Researcher: The target is the thiosulfate sulfurtransferase GlpE: MNNPPMYKEIEAEAAAKLITDSRVTIVDIRDTDAYQAGHLESAIQLNDSTLSEFLDQTSRENTLLVYCYHGISSAGAASFFIDQGFDDVSHIVGGFQAWKDRDLPTT

The starting nanobody, numbered sequentially, is: EVQLVESGGGVVQPGGSLRLSCVASRIDVGDYTMAWYRQTPGNQRDWLATILHYGMTAYADSVKGRFTVSRDNAKNTVYLQMNSLRPEDTALYYCRDFNKNYWGQGTLVTVSS

Here is the predicted structure of the unmutated complex.
Amino acid sequence: MNNPPMYKEIEAEAAAKLITDSRVTIVDIRDTDAYQAGHLESAIQLNDSTLSEFLDQTSRENTLLVYCYHGISSAGAASFFIDQGFDDVSHIVGGFQAWKDRDLPTT
Amino acid sequence: EVQLVESGGGVVQPGGSLRLSCVASRIDVGDYTMAWYRQTPGNQRDWLATILHYGMTAYADSVKGRFTVSRDNAKNTVYLQMNSLRPEDTALYYCRDFNKNYWGQGTLVTVSS
Repeated sequence: MNNPPMYKEIEAEAAAKLITDSRVTIVDIRDTDAYQAGHLESAIQLNDSTLSEFLDQTSRENTLLVYCYHGISSAGAASFFIDQGFDDVSHIVGGFQAWKDRDLPTT
Repeated sequence: EVQLVESGGGVVQPGGSLRLSCVASRIDVGDYTMAWYRQTPGNQRDWLATILHYGMTAYADSVKGRFTVSRDNAKNTVYLQMNSLRPEDTALYYCRDFNKNYWGQGTLVTVSS
């Protein structure tokens, strides 16, 4: 049996280019305080009350970009999304911290 | 190397409850995405429940409302509370780490009707 599709690890600048070049569903898995303090434009915050609905209503054809604060939990989340049937999933190495360190846009 | 050790399986009557434990070593379950699966003979492992870093949880439709995943970071342990058990829940239950893709050895749950 072949392994399932793998998620992609991409750097913050490559993530910014991906967002510009394609239609990407951006998923922020940080807590609410972190999201409110600053996040990627158009990012959807996931939490206990929205995760099930997101999984139920999001087309598996969507390209996902997942990030957390430091890139540790988003790797596991990306792997989970692959297991749930998304086959085009990336996460940001170094997370939101790396995004900010590169002075990339936030809202 | 990462080790995941499941326990708490056993024989239970329909309608009964069990709590499974998955004790982890060499990873911090609080930082990781952890999940439970089950497997019957001749079939692939079926996903049941996942718990993410901030405690977000997701469940397969077949177990929603009956099973609850949780963790205790001080004990480095992930739990699966199984209520209202049915004969079709009879299976070998596995813990999985999505970050490094390790699996436990499994713990057997038998629900006799």

Modeller: Every structure and binding outcome here is predicted, not measured.

Researcher: What do T57I, R96K and F98W do together?

Modeller: They are predicted to impair binding severely, leaving no reliable pose. In the starting binder, Thr57's backbone hydrogen-bonds to target Asp48, Arg96 forms a salt bridge with target Asp83, and Phe98 lies against the target helix at Gly76, Ser79, Phe80 and Asp83. Lysine's shorter reach or tryptophan's bulk could be responsible, but neither is isolated.

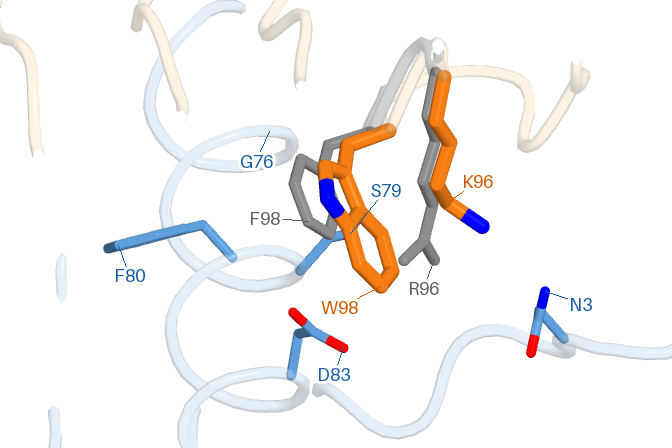
F98W and R96K near target Ser79, Phe80 and Asp83, with old side chains gray, new ones orange and target residues blue. The close-ups each come from a single predicted structure, whose polar contacts are dashed; the text follows the consensus of the predictions, so the two can differ.

Researcher: And G55D with F98Y?

Modeller: The modelled interface improves, making this the best design so far. The contacts don't show why. Binder Asp55 only grazes target Asp48, as glycine did, while Tyr98 keeps phenylalanine's packing and its backbone hydrogen bond to target Ser79.

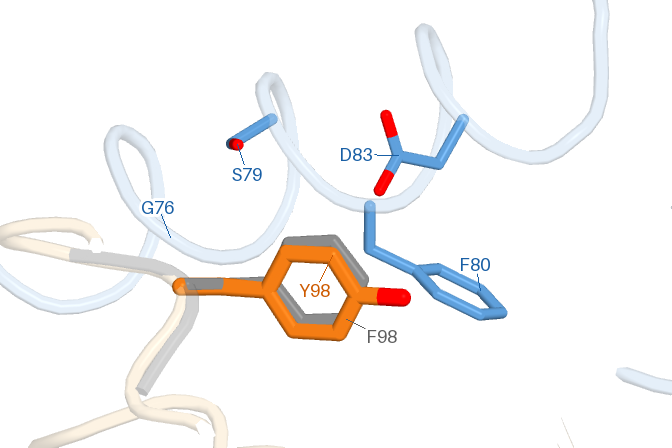
F98Y beside target Gly76, Ser79, Phe80 and Asp83.

Researcher: What happens if we add D31S, L52I and Y98R?

Modeller: That design is less likely to bind, by the model. Arg98 gives up most of the ring's packing and pairs with target Asp83, while binder Arg96 loses that salt bridge, so the arginines may compete. Binder Ile52 keeps target Phe80 but loses Ala77, and Ser31 remains marginal.

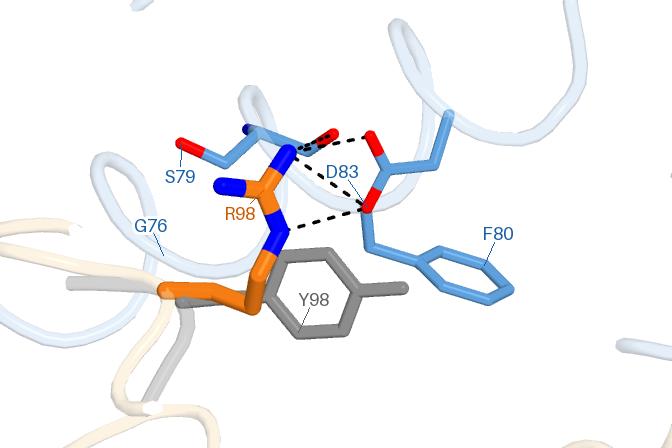
Y98R with target Gly76, Ser79, Phe80 and Asp83.

Researcher: How about T33W, M56F and Y98Q?

Modeller: The modelled interface deteriorates sharply, and no dependable arrangement emerges. Binder Thr33 sat against target Gly76 and bonded to Ala77's backbone, probably leaving little room for tryptophan. Flexible Met56, which fitted against target Ile29 and Leu46 through Asp48, gives way to a stiff ring, while position 98 loses its own.

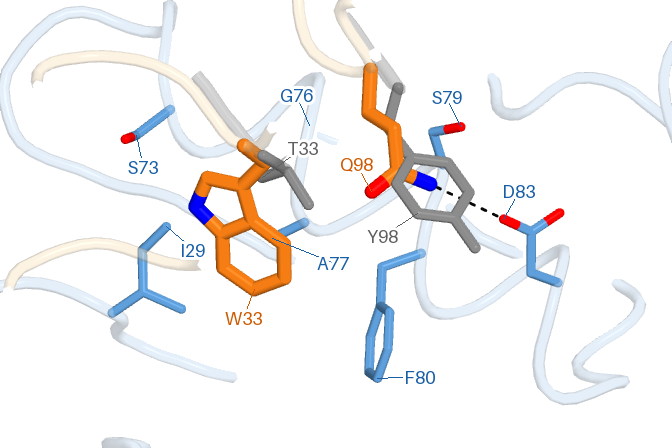
Y98Q and T33W near target Gly76, Ala77, Ser79 and Phe80.

Researcher: Next come T50N and A58G, both in CDR2.

Modeller: They are predicted to destabilize the complex greatly, with the binder's placement uncertain. Thr50 packed against target Phe80, and Ala58 brushed target Leu51, Leu55 and Phe80. Both mutations remove a methyl group facing this hydrophobic patch, a plausible cost.

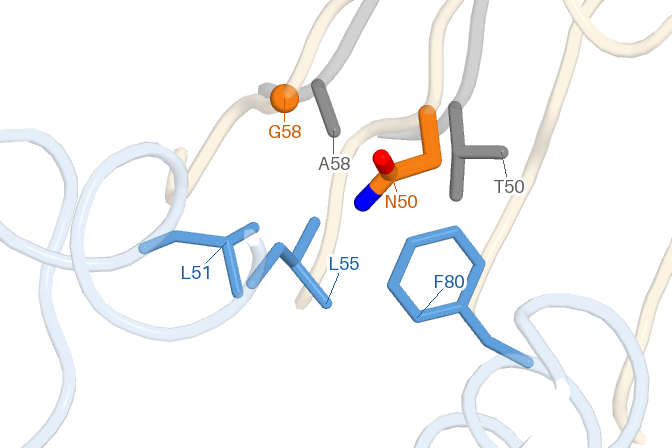
T50N and A58G facing target Leu51, Leu55 and Phe80.

Researcher: What about T33A alone?

Modeller: Predicted binding is essentially unchanged, so Thr33 stays. Alanine still touches target Gly76, although the hydrogen bond to Ala77's backbone disappears, as does binder Leu52's contact with Ala77. That suggests the hydroxyl is dispensable.

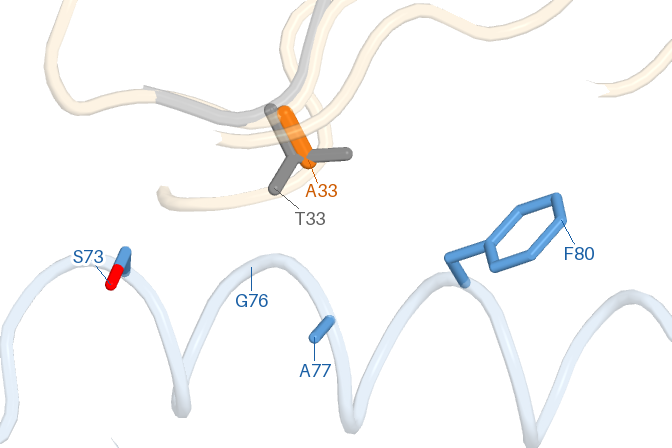
T33A beside target Gly76 and Ala77.

Researcher: And N99L, in CDR3?

Modeller: By the model, the binder is far less likely to bind. Asn99 hydrogen-bonded to the backbone of target Ile72. Leucine is similar in size but cannot make that bond, and only skims target Tyr7, Ala75 and Gly76.

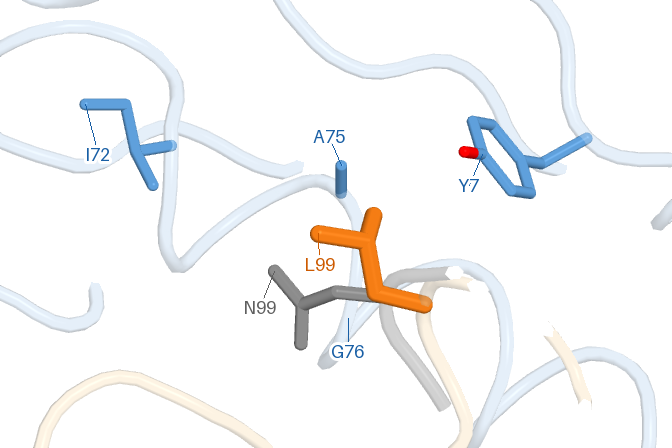
N99L among target Tyr7, Ile72, Ala75 and Gly76.

Researcher: How does N99Y compare with the best design so far?

Modeller: It too is predicted to impair binding heavily. Tyrosine makes only glancing contact with target Ile72, and binder Tyr98 loses its backbone bond to target Ser79, though binder Tyr54 gains contact with target Ile29. Both substitutions suggest that this spot needs asparagine's short polar side chain.

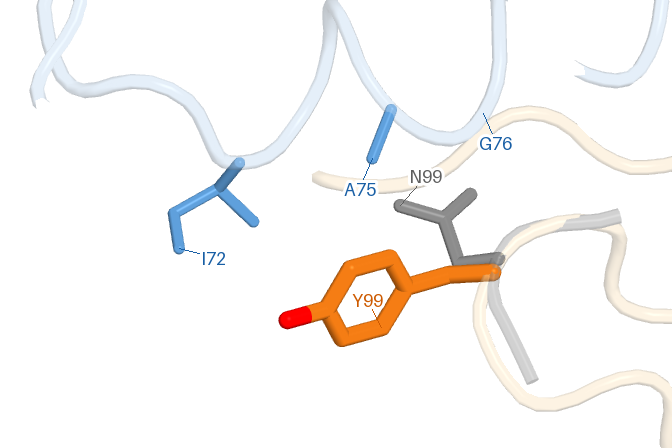
N99Y near target Ile72, Ala75 and Gly76.

Researcher: Suppose we combine D55F, Y98W and N99E.

Modeller: The modelled interface deteriorates drastically, with no convincing pose. Binder Asp55 was peripheral, but tryptophan enlarges the ring against the target helix, and charged glutamate cannot donate Asn99's hydrogen bond to target Ile72. Losing Asn99 may be enough, given the previous trials.

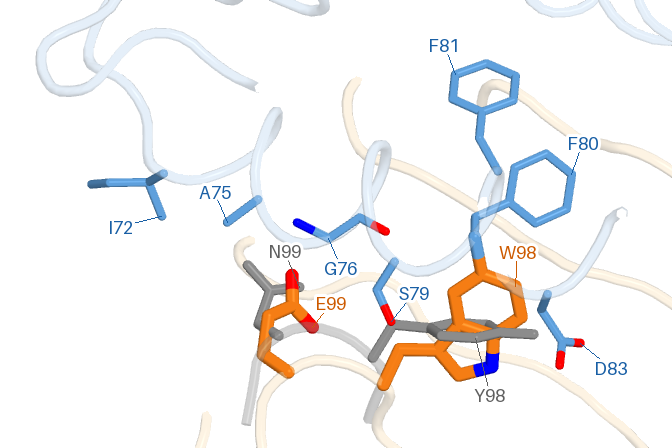
Y98W and N99E near target Ile72, Gly76, Ser79 and Phe80.

Researcher: What does Y54L do?

Modeller: It is predicted to stabilize the complex and joins G55D and F98Y in the best design so far. Leucine packs against target Arg30 and Asp31, as tyrosine did. Meanwhile, binder His53 and the backbone of binder Asp31 gain hydrogen bonds to target Ser73. Perhaps the smaller side chain lets these loops settle closer.

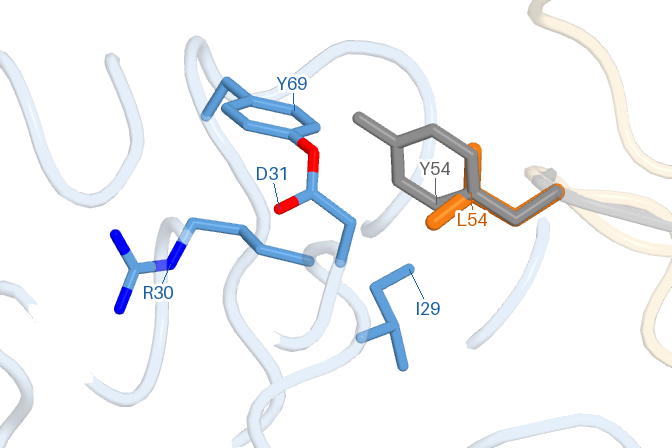
Y54L beside target Ile29, Arg30 and Asp31.

Researcher: From there, what of T33Q and R96D?

Modeller: Binding becomes much less likely, by the model, which cannot place the binder with confidence. Aspartate replaces Arg96's salt bridge partner role with a negative charge that should repel target Asp83. Glutamine may also crowd target Gly76, so the blame can't be divided.

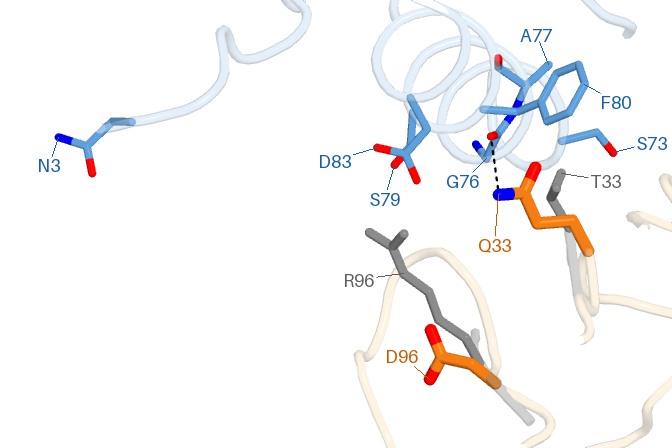
T33Q and R96D near target Gly76, Ala77 and Asp83.

Researcher: And Y32R, Y98Q and N101I?

Modeller: The modelled interface deteriorates. Arg32 loses tyrosine's contact with target Ile72. Gln98 hydrogen-bonds to target Ser79 and Asp83 but lacks the ring's packing, and position 101 makes no lasting contact either way. Binder Asp31 and Thr33 also lose their bonds to the target. As with arginine at 98, polar contacts seem a poor substitute for the ring, though other mutations accompany both.

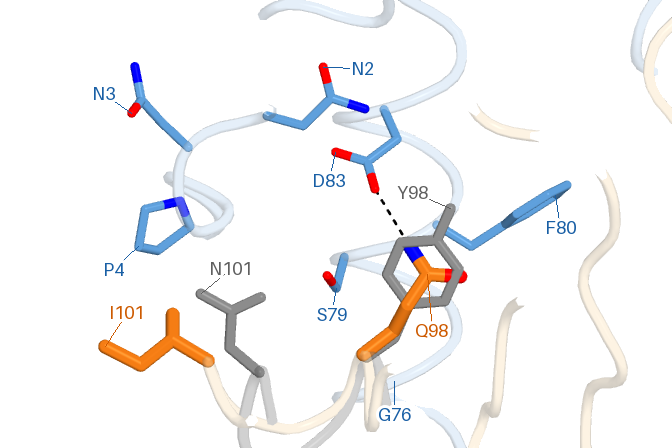
Y98Q and N101I with target Pro4, Ser79, Phe80 and Asp83.

Researcher: How do T50F, Y98F and N101R fare?

Modeller: They are predicted to destabilize the complex markedly. Phe98 keeps tyrosine's contacts, Phe50 reaches target Leu51 as well as Phe80, and Arg101 meets target Met6. However, binder Trp47 loses target Gln84, Leu52 trades target Phe80 for Ile29, and binder Asp31 loses its bond to target Ser73. The bulk at 50 may displace its neighbours.

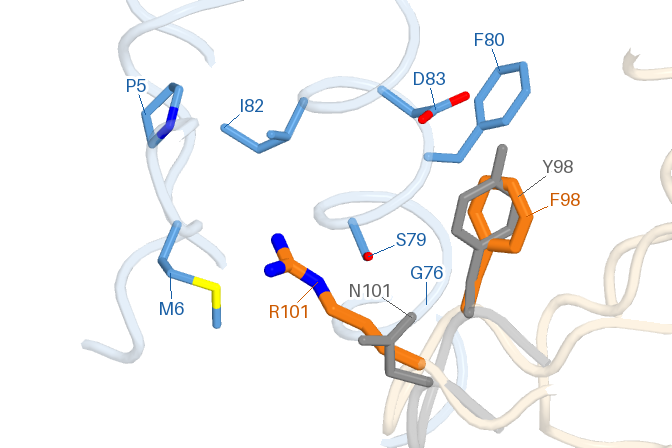
Y98F and N101R with target Met6, Ser79, Phe80 and Asp83.

Researcher: What about D31L, A58L and N99Y?

Modeller: The model predicts greatly impaired binding. Binder Leu58 gains packing against target Leu51, Ser52, Leu55 and Phe80, but framework Trp47 loses both Phe80 and Gln84. Leu31 loses the backbone bond to target Ser73, and Tyr99 swaps the bond to target Ile72 for contact with Ala75. N99Y was already costly alone, so the other mutations are hard to judge.

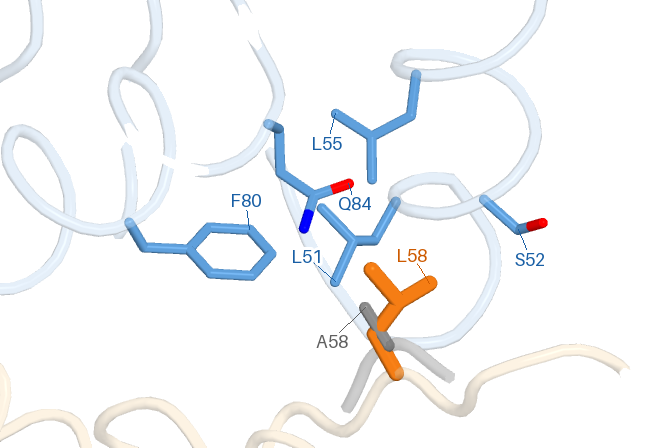
A58L facing target Leu51, Ser52, Leu55 and Phe80.

Researcher: And G30R, Y32H and H53P?

Modeller: This design is more likely to bind, by the model, and becomes the best design so far. The contacts don't account for it: binder Arg30 has no steady partner, His32 loses target Ile72, and Pro53 still rests on target Ser73 but without histidine's hydrogen bond. Proline might stiffen CDR2 usefully, but that is conjecture.

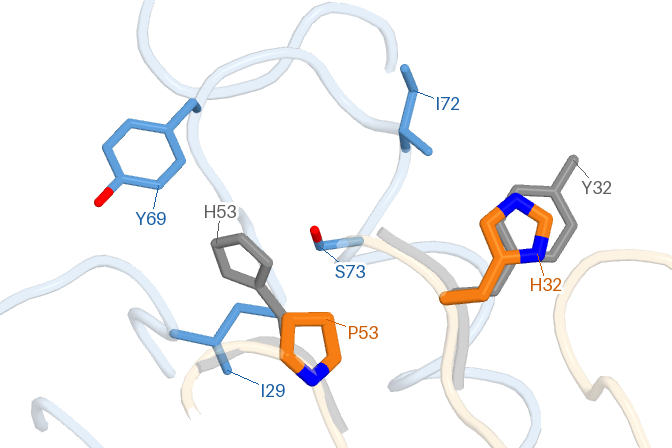
H53P and Y32H near target Ile72 and Ser73.

Researcher: What follows from T50L, M56L and T57V?

Modeller: The modelled interface deteriorates substantially. Leu50 keeps target Phe80 and Val57 gains a backbone bond to target Asp48, but Leu56 only brushes the surface that methionine packed against. Binder Trp47 loses target Gln84, and Leu52 loses Phe80. Branched leucine may lack methionine's reach.

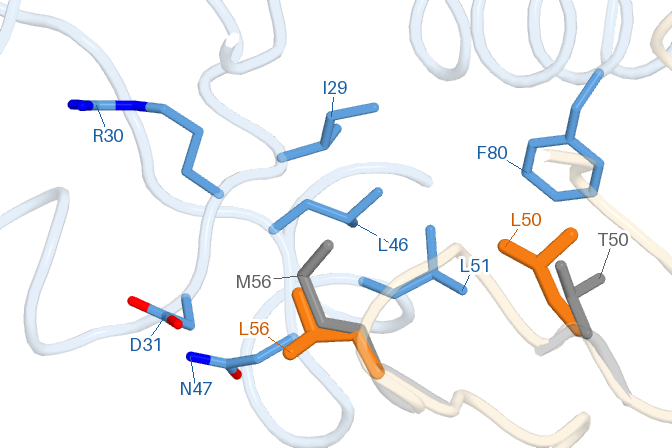
M56L and T50L near target Ile29, Leu46, Asn47 and Phe80, with the old binder overlaid on the new pose.

Researcher: Which design is best overall?

Modeller: The one carrying G30R, Y32H, H53P, Y54L, G55D and F98Y, predicted to bind far better than the start, with a confidently modelled interface: EVQLVESGGGVVQPGGSLRLSCVASRIDVRDHTMAWYRQTPGNQRDWLATILPLDMTAYADSVKGRFTVSRDNAKNTVYLQMNSLRPEDTALYYCRDYNKNYWGQGTLVTVSS

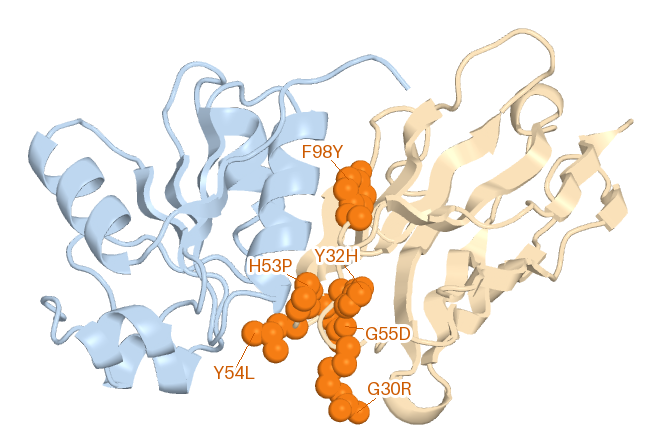
The final complex, with the target pale blue, the binder pale orange and side chains changed from the start as orange spheres.

Researcher: What does this target want from a binder?

Modeller: The predictions favor covering target Phe80 with binder Trp47, Thr50, Leu52 and an aromatic ring at 98, here tyrosine, while Arg96 and Tyr37 engage target Asp83. They favor Asn99 bonding to target Ile72's backbone, a small residue at 33 against target Gly76, leucine over tyrosine at 54, and flexible Met56 against target Ile29 and Leu46 through Asp48.

They disfavor leucine or tyrosine at 99. Less certainly, since these mutations came in groups, they argue against bulk at 33 or 50, tryptophan or a polar chain at 98, and replacing Arg96 or Met56.